# Binding the sheet of a DUF1795 protein

A tyrosine, flanked by a lysine and a phenylalanine, sits on a β-sheet of our target, a DUF1795 domain-containing protein from Planctobacterium marinum. A 64-residue minibinder is modelled against this sheet and the nearby helices and loops. All structures and binding outcomes here come from computation, and none from measurement.

Target: MADFDLFSVMSLSLPDSWQKDEPELVPDAALNMGANVPEITLFNSENEAGNLAIKCYQFETKGPEQQVQLLKSVYAETEQEEVAPSVYCGLEELKGEEEGEDIAVTRWLIAITKSDKQFTLLTFSHSVSVTDLDSDASNQDITAIENAIKQAKWR

Starting binder: MRDRRRFTVVMAFRLSRRSRRFRFLPEKERLVLFIDGLTIEFTFTYFRRDGVLFIVFTLEVRRR

Modelled complex:
């Protein structure tokens, strides 16, 4: 197992076979890296059956009423589960496309509500070809992500 | 306010020779939230060209 500190909001453990991709930013091609851009981290599994994209969205909130509104919005179409104190997780399945190929997306929506002044939303999006959905490799990826979420430390 | 406001950023990342290519990234991924009568839409668009991964982020805020 390898540990990752992500976005200053979580510690996540994934199998050693997972590779965090750290692509190099192209100079002069970056046009605007403003402070409101969500942070993103990408992983490839050892089996290369799919990838995992983790994004962090942070919102300033004025109090608990805005936190409740955001929670209702995030989980309007999904069931939610409290996976740690003031941390919620829901799951959805989406479809996408890449160059004519149908992509199956499994997305976990994680809300961290430890402060009335900040709402943090993380998305974990696992993507595979639709033809590889339910394969042993895809199911192993999904199981590893689910275990990582259950064992994560949240700030 | 009745206006639509949109903000777009393009990020480009050179894939190293030791990085595996990102496979099966959906070309577009959306997230939509509602707060205080506003719709907030986040869109990530991914594409690859000549060993570079481009990520286009769009934030749109509109009333209702």
């Amino acid at each position: 197992m390898a540990d990752f500190d992500l976005f200053s909001v979580m510690s996540l453990s994934l199998p050693d076979s997972w590779q965090k991709d750290e692509p190099e930013l192209v100079p002069d091609a970056a046009l605007n890296m403003g402070a409101n851009v969500p942070e993103i981290t990408l992983f490839n599994s050892e089996n290369e059956a799919g990838n995992l994209a983790i994004k962090c969205y942070q919102f300033e909130t004025k109090g608990p009423e805005q936190q409740v509104q955001l929670l209702k919005s995030v989980y309007a179409e999904t069931e939610q589960e409290e996976v740690a104190p003031s941390v919620y997780c829901g799951l959805e399945e989406l479809k996408g496309e890449e160059e004519g190929e149908d992509i199956a997306v499994t997305r976990w929506l994680i809300a961290i509500t430890k402060s009335d002044k900040q709402f943090t939303l993380l998305t974990f999006s696992h993507s595979v070809s639709v033809t590889d959905l339910d394969s042993d490799a895809s199911n192993q990826d999904i199981t590893a992500i689910e275990n990582a979420i259950k064992q994560a430390k949240w700030r | 306010m009745r206006d639509r406001r949109r903000f777009t950023v393009v990020m480009a990342f050179r894939l190293s020779r030791r990085s595996r290519r990102f496979r099966f990234l959906p070309e577009k991924e959306r997230l939509v939230l509602f707060i205080d009568g506003l719709t907030i839409e986040f869109t990530f668009t991914y594409f690859r060209r000549d060993g570079v991964l481009f990520i286009v982020f769009t934030l749109e805020v509109r009333r209702r």

Each variant mutates the template, the best binder so far, and is compared with it. Mutations always belong to the binder.

## 1. Positions 10, 14 and 22

Q: What happens with Val10 to Tyr and Arg14 to Trp in the first strand, plus Phe22 to Leu in the long loop?

A: Predicted binding is unchanged, and the template stays. Trp14 keeps the backbone hydrogen bond to target Glu24 and adds packing, while Leu22 still meets target Leu42. Tyr10, like the valine, hardly reaches the target.

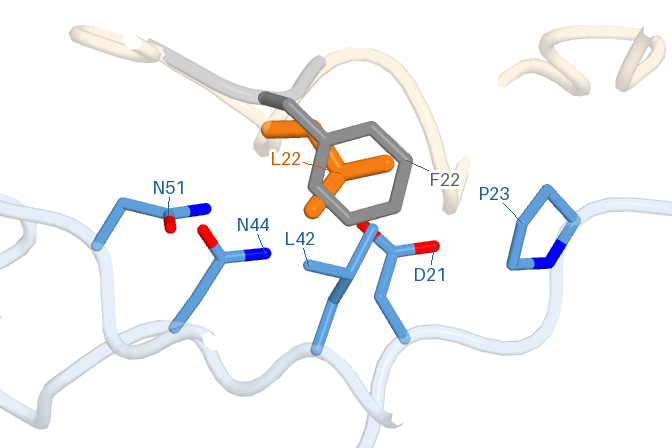
Phe22 to Leu near target Asp21 and Leu42, with the old side chain gray, the new one orange and target residues blue. These views use one predicted model apiece and draw its polar contacts as dashes; a bond that most other predictions lack is treated as absent in the text.

## 2. Positions 9, 12 and 14

Q: How do Val9 to Ser, Ala12 to Gly and Arg14 to Glu, all in the first strand, fare?

A: They leave predicted binding unchanged. Ser9 gives up packing on target Asn32 and Val37, Gly12 loses the backbone bond to target Val26, and Glu14 brings like charge near target Glu24. The contacts do not explain this tolerance.

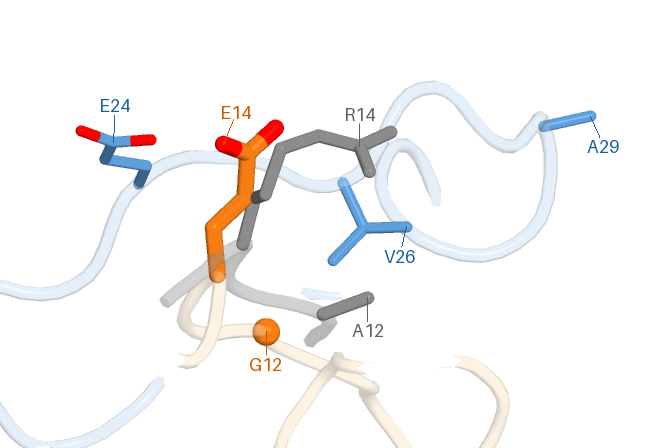
Ala12 to Gly and Arg14 to Glu beside target Glu24, Val26 and Ala29.

## 3. Positions 19, 35 and 57

Q: What about Ser19 to Pro, Ile35 to Met and Phe57 to Ala?

A: Predicted binding holds level. Met35 covers the same helical patch as isoleucine: target Gln66, Gln69 and Leu70. Pro19 drops a hydrogen bond to target Asp21, and Ala57 sheds packing on target Val37 and Pro38, so both contacts seem dispensable.

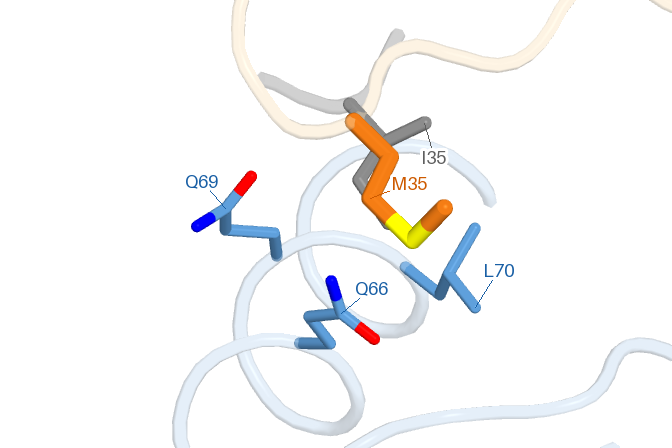
Ile35 to Met beside target Gln66, Gln69 and Leu70.

## 4. Positions 27 and 44

Q: What follows from Glu27 to Arg in the loop and Phe44 to Trp in the third strand?

A: Predicted binding is improved, and this variant becomes the template. Trp44 retains packing on target Pro38, Lys55 and Tyr57, reaches Ile40, and hydrogen-bonds to Tyr57, as phenylalanine's ring cannot. Arg27 keeps the backbone bond to target Glu97 while removing negative charge beside Glu97, Glu98 and Glu99. Either mutation could be responsible.

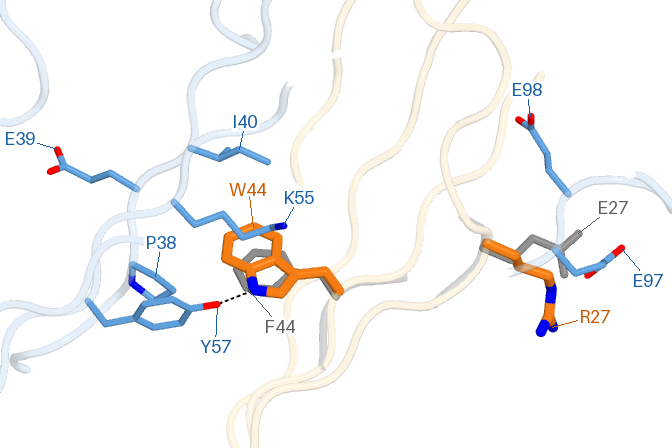
Phe44 to Trp and Glu27 to Arg with target Pro38, Ile40, Lys55, Tyr57, Glu97 and Glu98.

## 5. Positions 7 and 21

Q: What comes of Phe7 to Gln and Arg21 to Leu?

A: The prediction is unchanged. Gln7 abandons the phenylalanine's packing on target Leu31, Asn32, Met33 and Val37. Leu21 trades a hydrogen bond to target Gln19 for contact with Glu48. Neither original side chain looks essential.

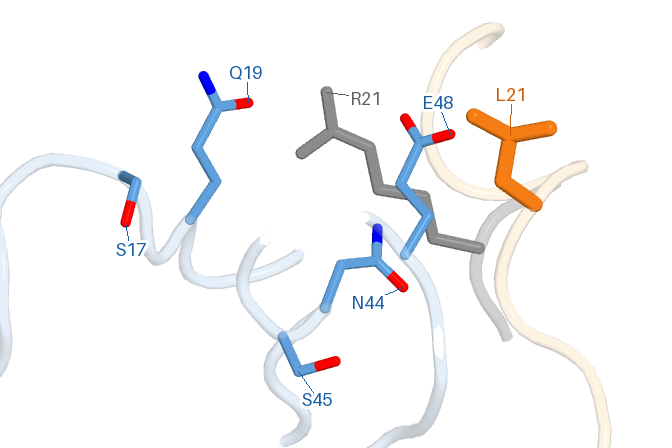
Arg21 to Leu near target Gln19, Asn44 and Glu48.

## 6. Positions 20, 34 and 55

Q: Where do Arg20 to Leu, Phe34 to Tyr and Ile55 to Thr lead?

A: Predicted binding stays about the same. The salt bridge to target Glu48 disappears, and Thr55 only grazes target Ile40. Position 34 still bonds to target Ser73 through its backbone, which either side chain allows.

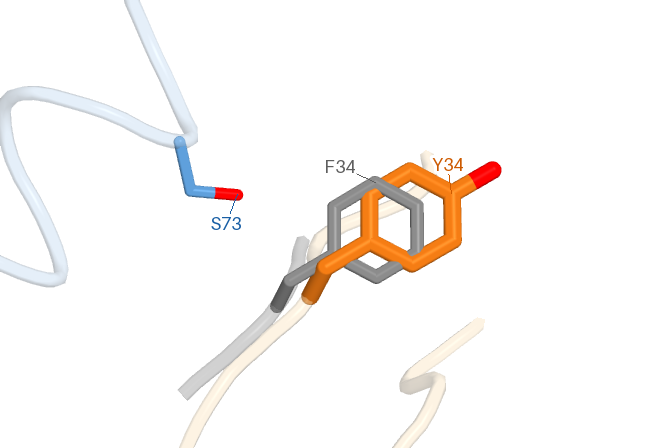
Phe34 to Tyr beside target Ser73.

## 7. Positions 7, 22 and 53

Q: And Phe7 to Leu, Phe22 to Met and Leu53 to Lys?

A: Again, predicted binding is unchanged. Lys53, in the fourth strand, gains a salt bridge to target Glu98, and flexible Met22 still packs on target Leu42 and Asn44. Leu7 makes no lasting contact, so gains and losses may cancel.

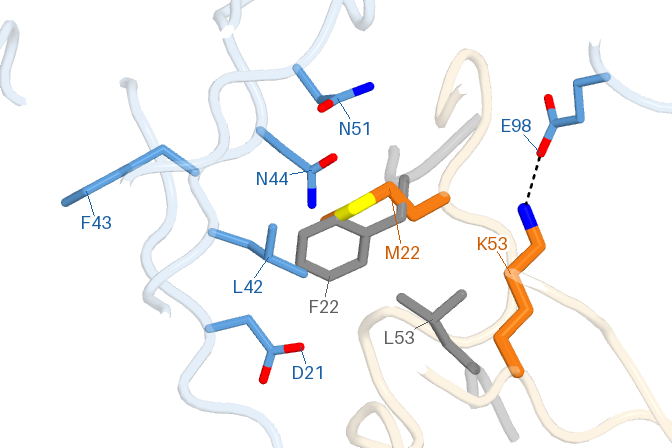
Phe22 to Met and Leu53 to Lys with target Leu42, Asn44 and Glu98.

## 8. Positions 22, 30 and 33

Q: How does the binder take Phe22 to Tyr, with Arg30 to Trp and Leu33 to Tyr in the second strand?

A: Predicted binding is greatly reduced, and the template stands. Tyr22 actually adds hydrogen bonds, including one to target Asp21, and Trp30 keeps the backbone bond to target Arg107. Tyr33 loses contact with target Phe59 and meets Leu121 instead. A bulky, polar-tipped ring may fit this nonpolar patch poorly, though no mutation is isolated.

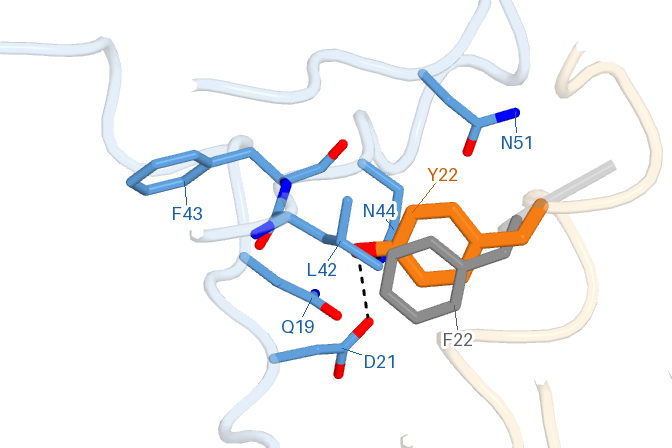
Phe22 to Tyr among target Asp21, Leu42, Phe43, Asn44 and Asn51.

## 9. Positions 7 and 23

Q: What do Phe7 to Val and Arg23 to Leu do?

A: They leave the prediction where it was. Leu23 packs on target Asn51 in place of a backbone bond. Val7 loses the phenylalanine's contacts, as glutamine and leucine did, suggesting that this packing contributes little.

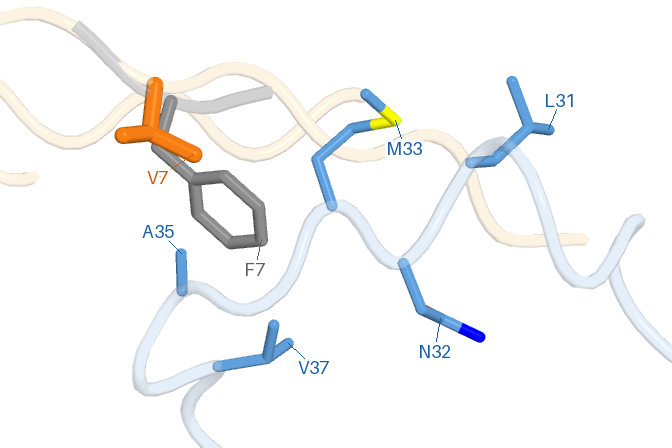
Phe7 to Val near target Leu31, Asn32, Met33 and Val37.

## 10. Positions 22, 34 and 44

Q: What if Phe22 to Tyr comes with Phe34 to Arg and Trp44 to Phe?

A: Predicted binding is unchanged. Tyr22 again bonds to target Asp21, so the drop in variant 8 more likely came from position 30 or 33. Arg34 keeps the backbone bond to target Ser73. Phe44 loses the hydrogen bond to target Tyr57 but preserves the packing, which cautions against crediting that bond for variant 4.

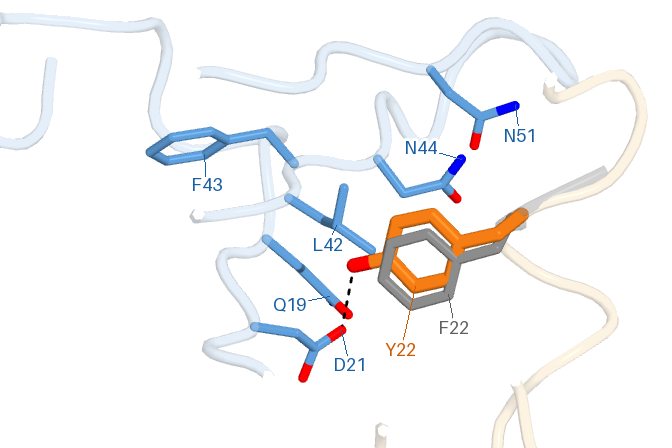
Phe22 to Tyr near target Asp21, Leu42, Asn44 and Asn51.

## 11. Positions 7, 9 and 10

Q: How does the first strand respond to Phe7 to Leu, Val9 to Met and Val10 to Trp?

A: No real change in binding is predicted. The longer Met9 reaches target Val37, but Leu7 loses contact and Trp10 merely brushes target Leu31. Extra bulk seems to find little to fill here.

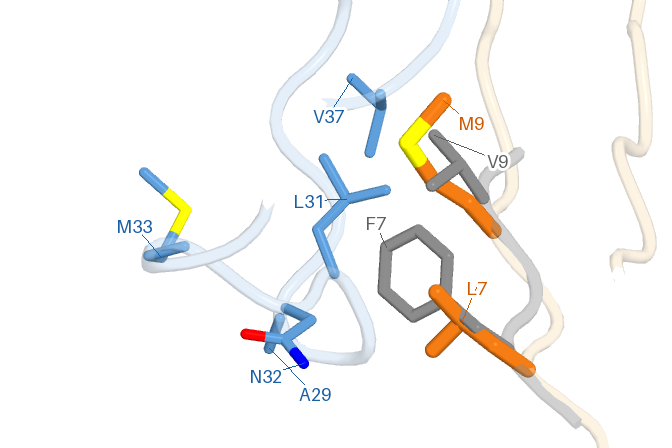
Val9 to Met and Phe7 to Leu near target Asn32, Met33 and Val37.

## 12. Positions 10 and 35

Q: What results from Val10 to Thr and Ile35 to Val?

A: Predicted binding is unchanged. Thr10 remains at the fringe. The shorter Val35 lets go of target Gln66 but holds Gln69 and Leu70, so this patch apparently accepts aliphatic side chains of several lengths.

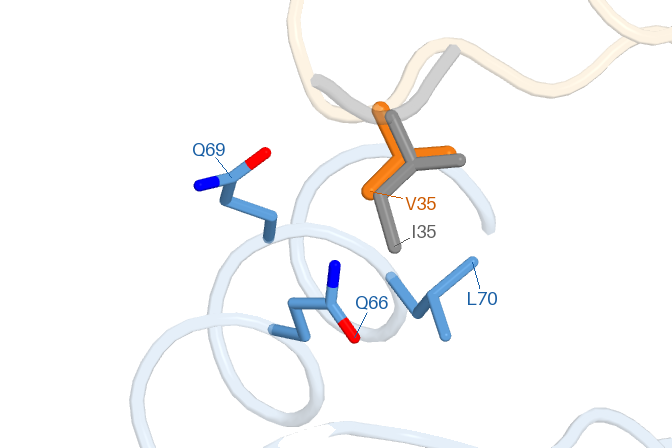
Ile35 to Val beside target Gln66, Gln69 and Leu70.

## 13. Positions 21, 27 and 42

Q: What is the effect of Arg21 to Leu, Arg27 to Gln and, in the third strand, Phe42 to Asp?

A: Predicted binding is reduced, so the template is kept. Phe42 lay against target Tyr57 and Phe59; Asp42 loses Phe59 and puts a charge on an aromatic surface. That is the likeliest cause, since Leu21 was tolerated in variant 5 and Gln27 keeps its backbone bond, although losing arginine's charge could contribute.

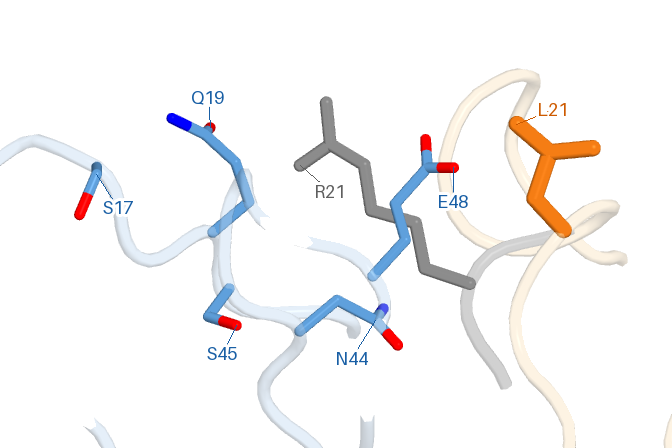
Arg21 to Leu near target Gln19, Asn44 and Glu48.

## 14. Positions 9, 10 and 24

Q: What do Val9 to Ala, Val10 to Ser and the loop mutation Phe24 to Lys bring?

A: Predicted binding is improved, making this the new template. Ala9 settles against target Asn32 and Met33, Ser10 stays peripheral, and binder Met11 gains target Ala30 and Val37. Smaller side chains may let the strand sit closer. Lys24 gives up the ring's packing around target Ile103 and Val128, but its charge may suit this acidic neighborhood. The credit cannot be divided.

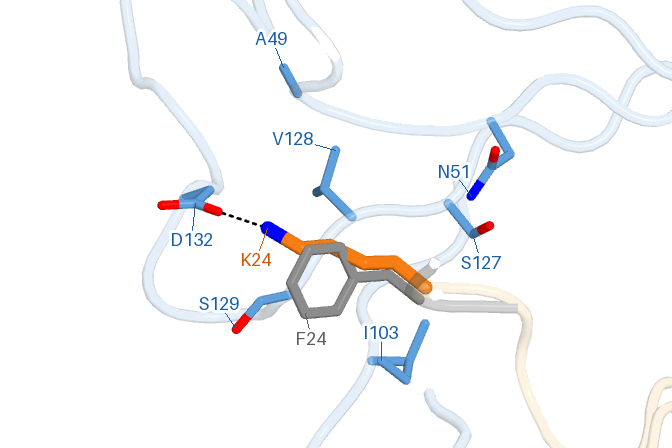
Phe24 to Lys near target Ile103, Val128, Ser129 and Asp132.

## 15. Positions 27 and 34

Q: How do Arg27 to Tyr and Phe34 to Arg compare?

A: Predicted binding is unchanged. In this template Arg27 forms a salt bridge with target Glu97, which Tyr27 loses. Both positions keep their backbone bonds, to target Glu97 and Ser73, so a positive charge at 27 seems optional.

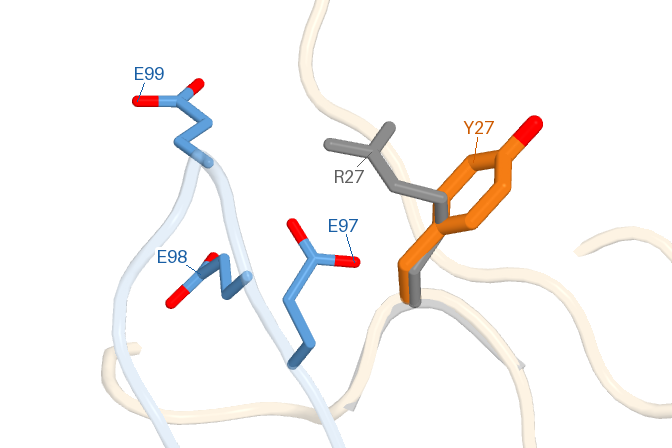
Arg27 to Tyr beside target Glu97, Glu98 and Glu99.

## 16. Positions 9 and 29

Q: What happens with Ala9 to Glu and, in the second strand, Glu29 to Thr?

A: The predicted result is level. Glu9 packs where alanine did, so smallness is not required there. Thr29 forfeits salt bridges to target Lys55 and Arg107 and a hydrogen bond to Ser125. The contacts leave it unclear why this costs so little.

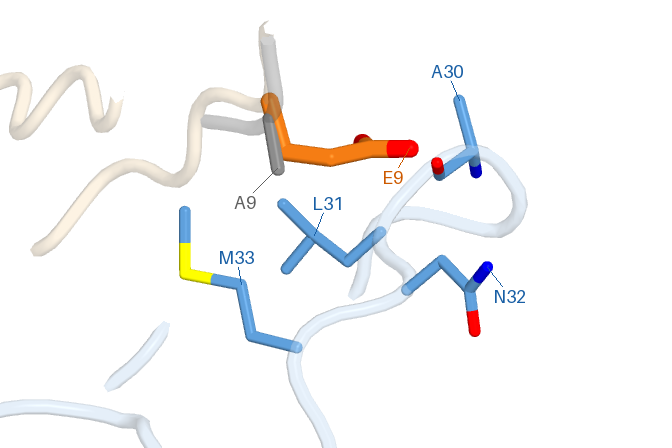
Ala9 to Glu near target Asn32 and Met33.

## 17. Positions 12, 27 and 55

Q: What about Ala12 to Val, Arg27 to Lys and Ile55 to Val?

A: Predicted binding remains unchanged. Val12 keeps the backbone bond to target Val26 and adds packing on Ala29, while Val55 draws back from target Pro23 and Ile40. Lys27 keeps only the backbone bond to target Glu97. These small shifts may offset one another.

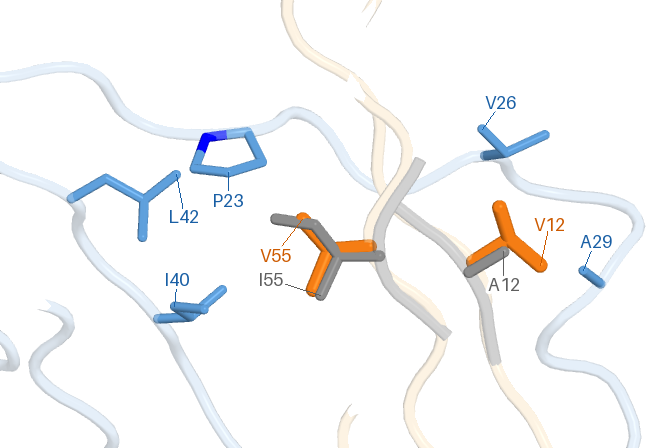
Ala12 to Val and Ile55 to Val with target Pro23, Val26, Ala29 and Ile40.

## 18. Positions 14 and 26

Q: Where do Arg14 to His and the loop mutation Pro26 to Leu take the design?

A: Predicted binding is reduced, and the template stays. His14 keeps the backbone bond to target Glu24, and Leu26 adds target Gly96 to the proline's packing on Ile103 and Val105. These contacts do not explain the drop. Since position 14 tolerated tryptophan and glutamate, one inference is that proline's rigidity holds the loop in shape.

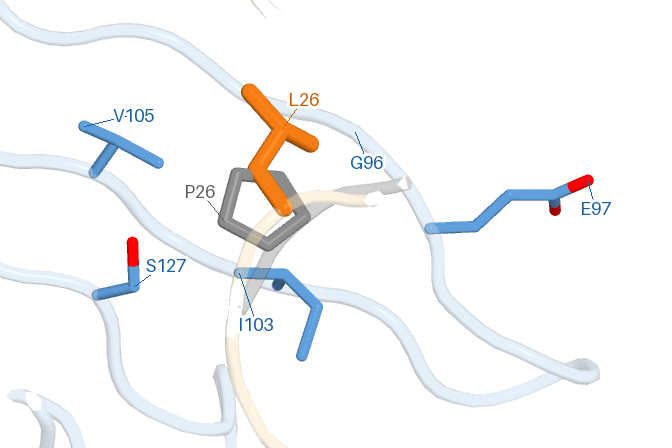
Pro26 to Leu beside target Gly96, Ile103 and Val105.

## 19. Positions 13, 15 and 33

Q: What follows from Phe13 to Tyr, Leu15 to Arg and Leu33 to Phe?

A: The variant is set aside, with predicted binding reduced. Tyr13 shifts off target Leu25 and Ile40, and Arg15 exchanges packing on target Pro23 for a salt bridge to Asp21. Phe33 loses target Phe59, as Tyr33 did. Both rings at 33 accompany a decline, suggesting a shape problem, though neither was tested alone.

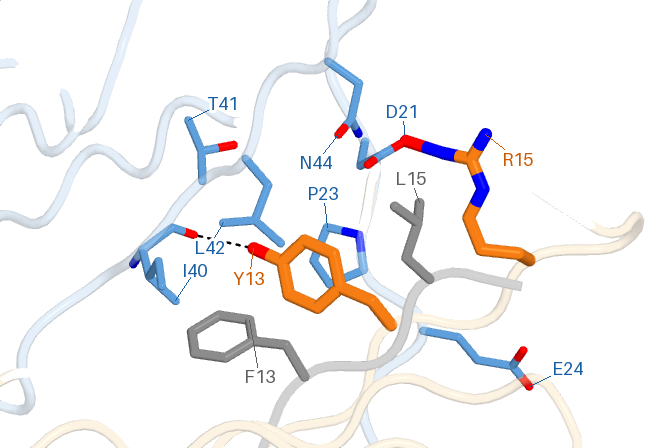
Phe13 to Tyr and Leu15 to Arg near target Asp21, Pro23 and Ile40, with the old binder laid onto the new pose.

## What this target wants

The best design is variant 14, which carries Val9 to Ala, Val10 to Ser, Phe24 to Lys, Glu27 to Arg and Phe44 to Trp. Its predicted binding is greatly improved over the start, with a confidently modelled interface.

Final binder: MRDRRRFTASMAFRLSRRSRRFRKLPRKERLVLFIDGLTIEFTWTYFRRDGVLFIVFTLEVRRR

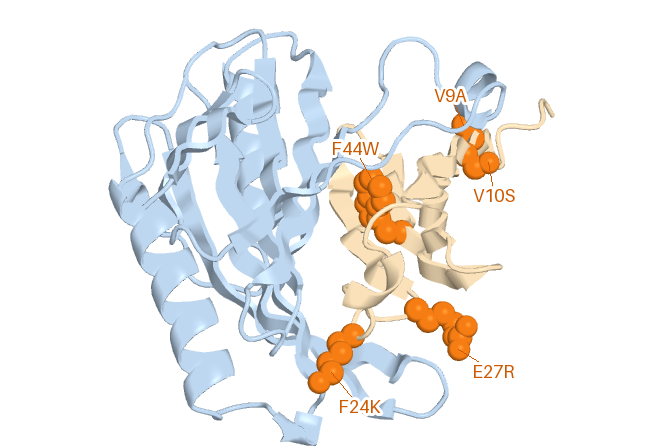
The final complex, with the target pale blue, the binder pale orange and side chains that differ from the start as orange spheres.

The predictions favor a nonpolar center on the target's Tyr57 and Phe59: binder Phe42, tryptophan or phenylalanine at 44, and leucine at 33. Around it, they favor Phe13 and Leu15 over target Pro23, an aliphatic residue at 35 against target Leu70, and proline at 26.

Backbone bonds from binder positions 14, 27 and 34 tolerate varied side chains. Ala9 and Ser10, and basic residues at 24 and 27 near the target's acidic stretch, arrived with predicted gains, though none is shown to be necessary. Added salt bridges and hydrogen bonds are no guarantee of better predicted binding.

The predictions argue against aspartate at 42, aromatic rings at 33 and replacing Pro26, and less clearly against Trp30, Tyr13 and Arg15. Each warning is an inference from mutations made together.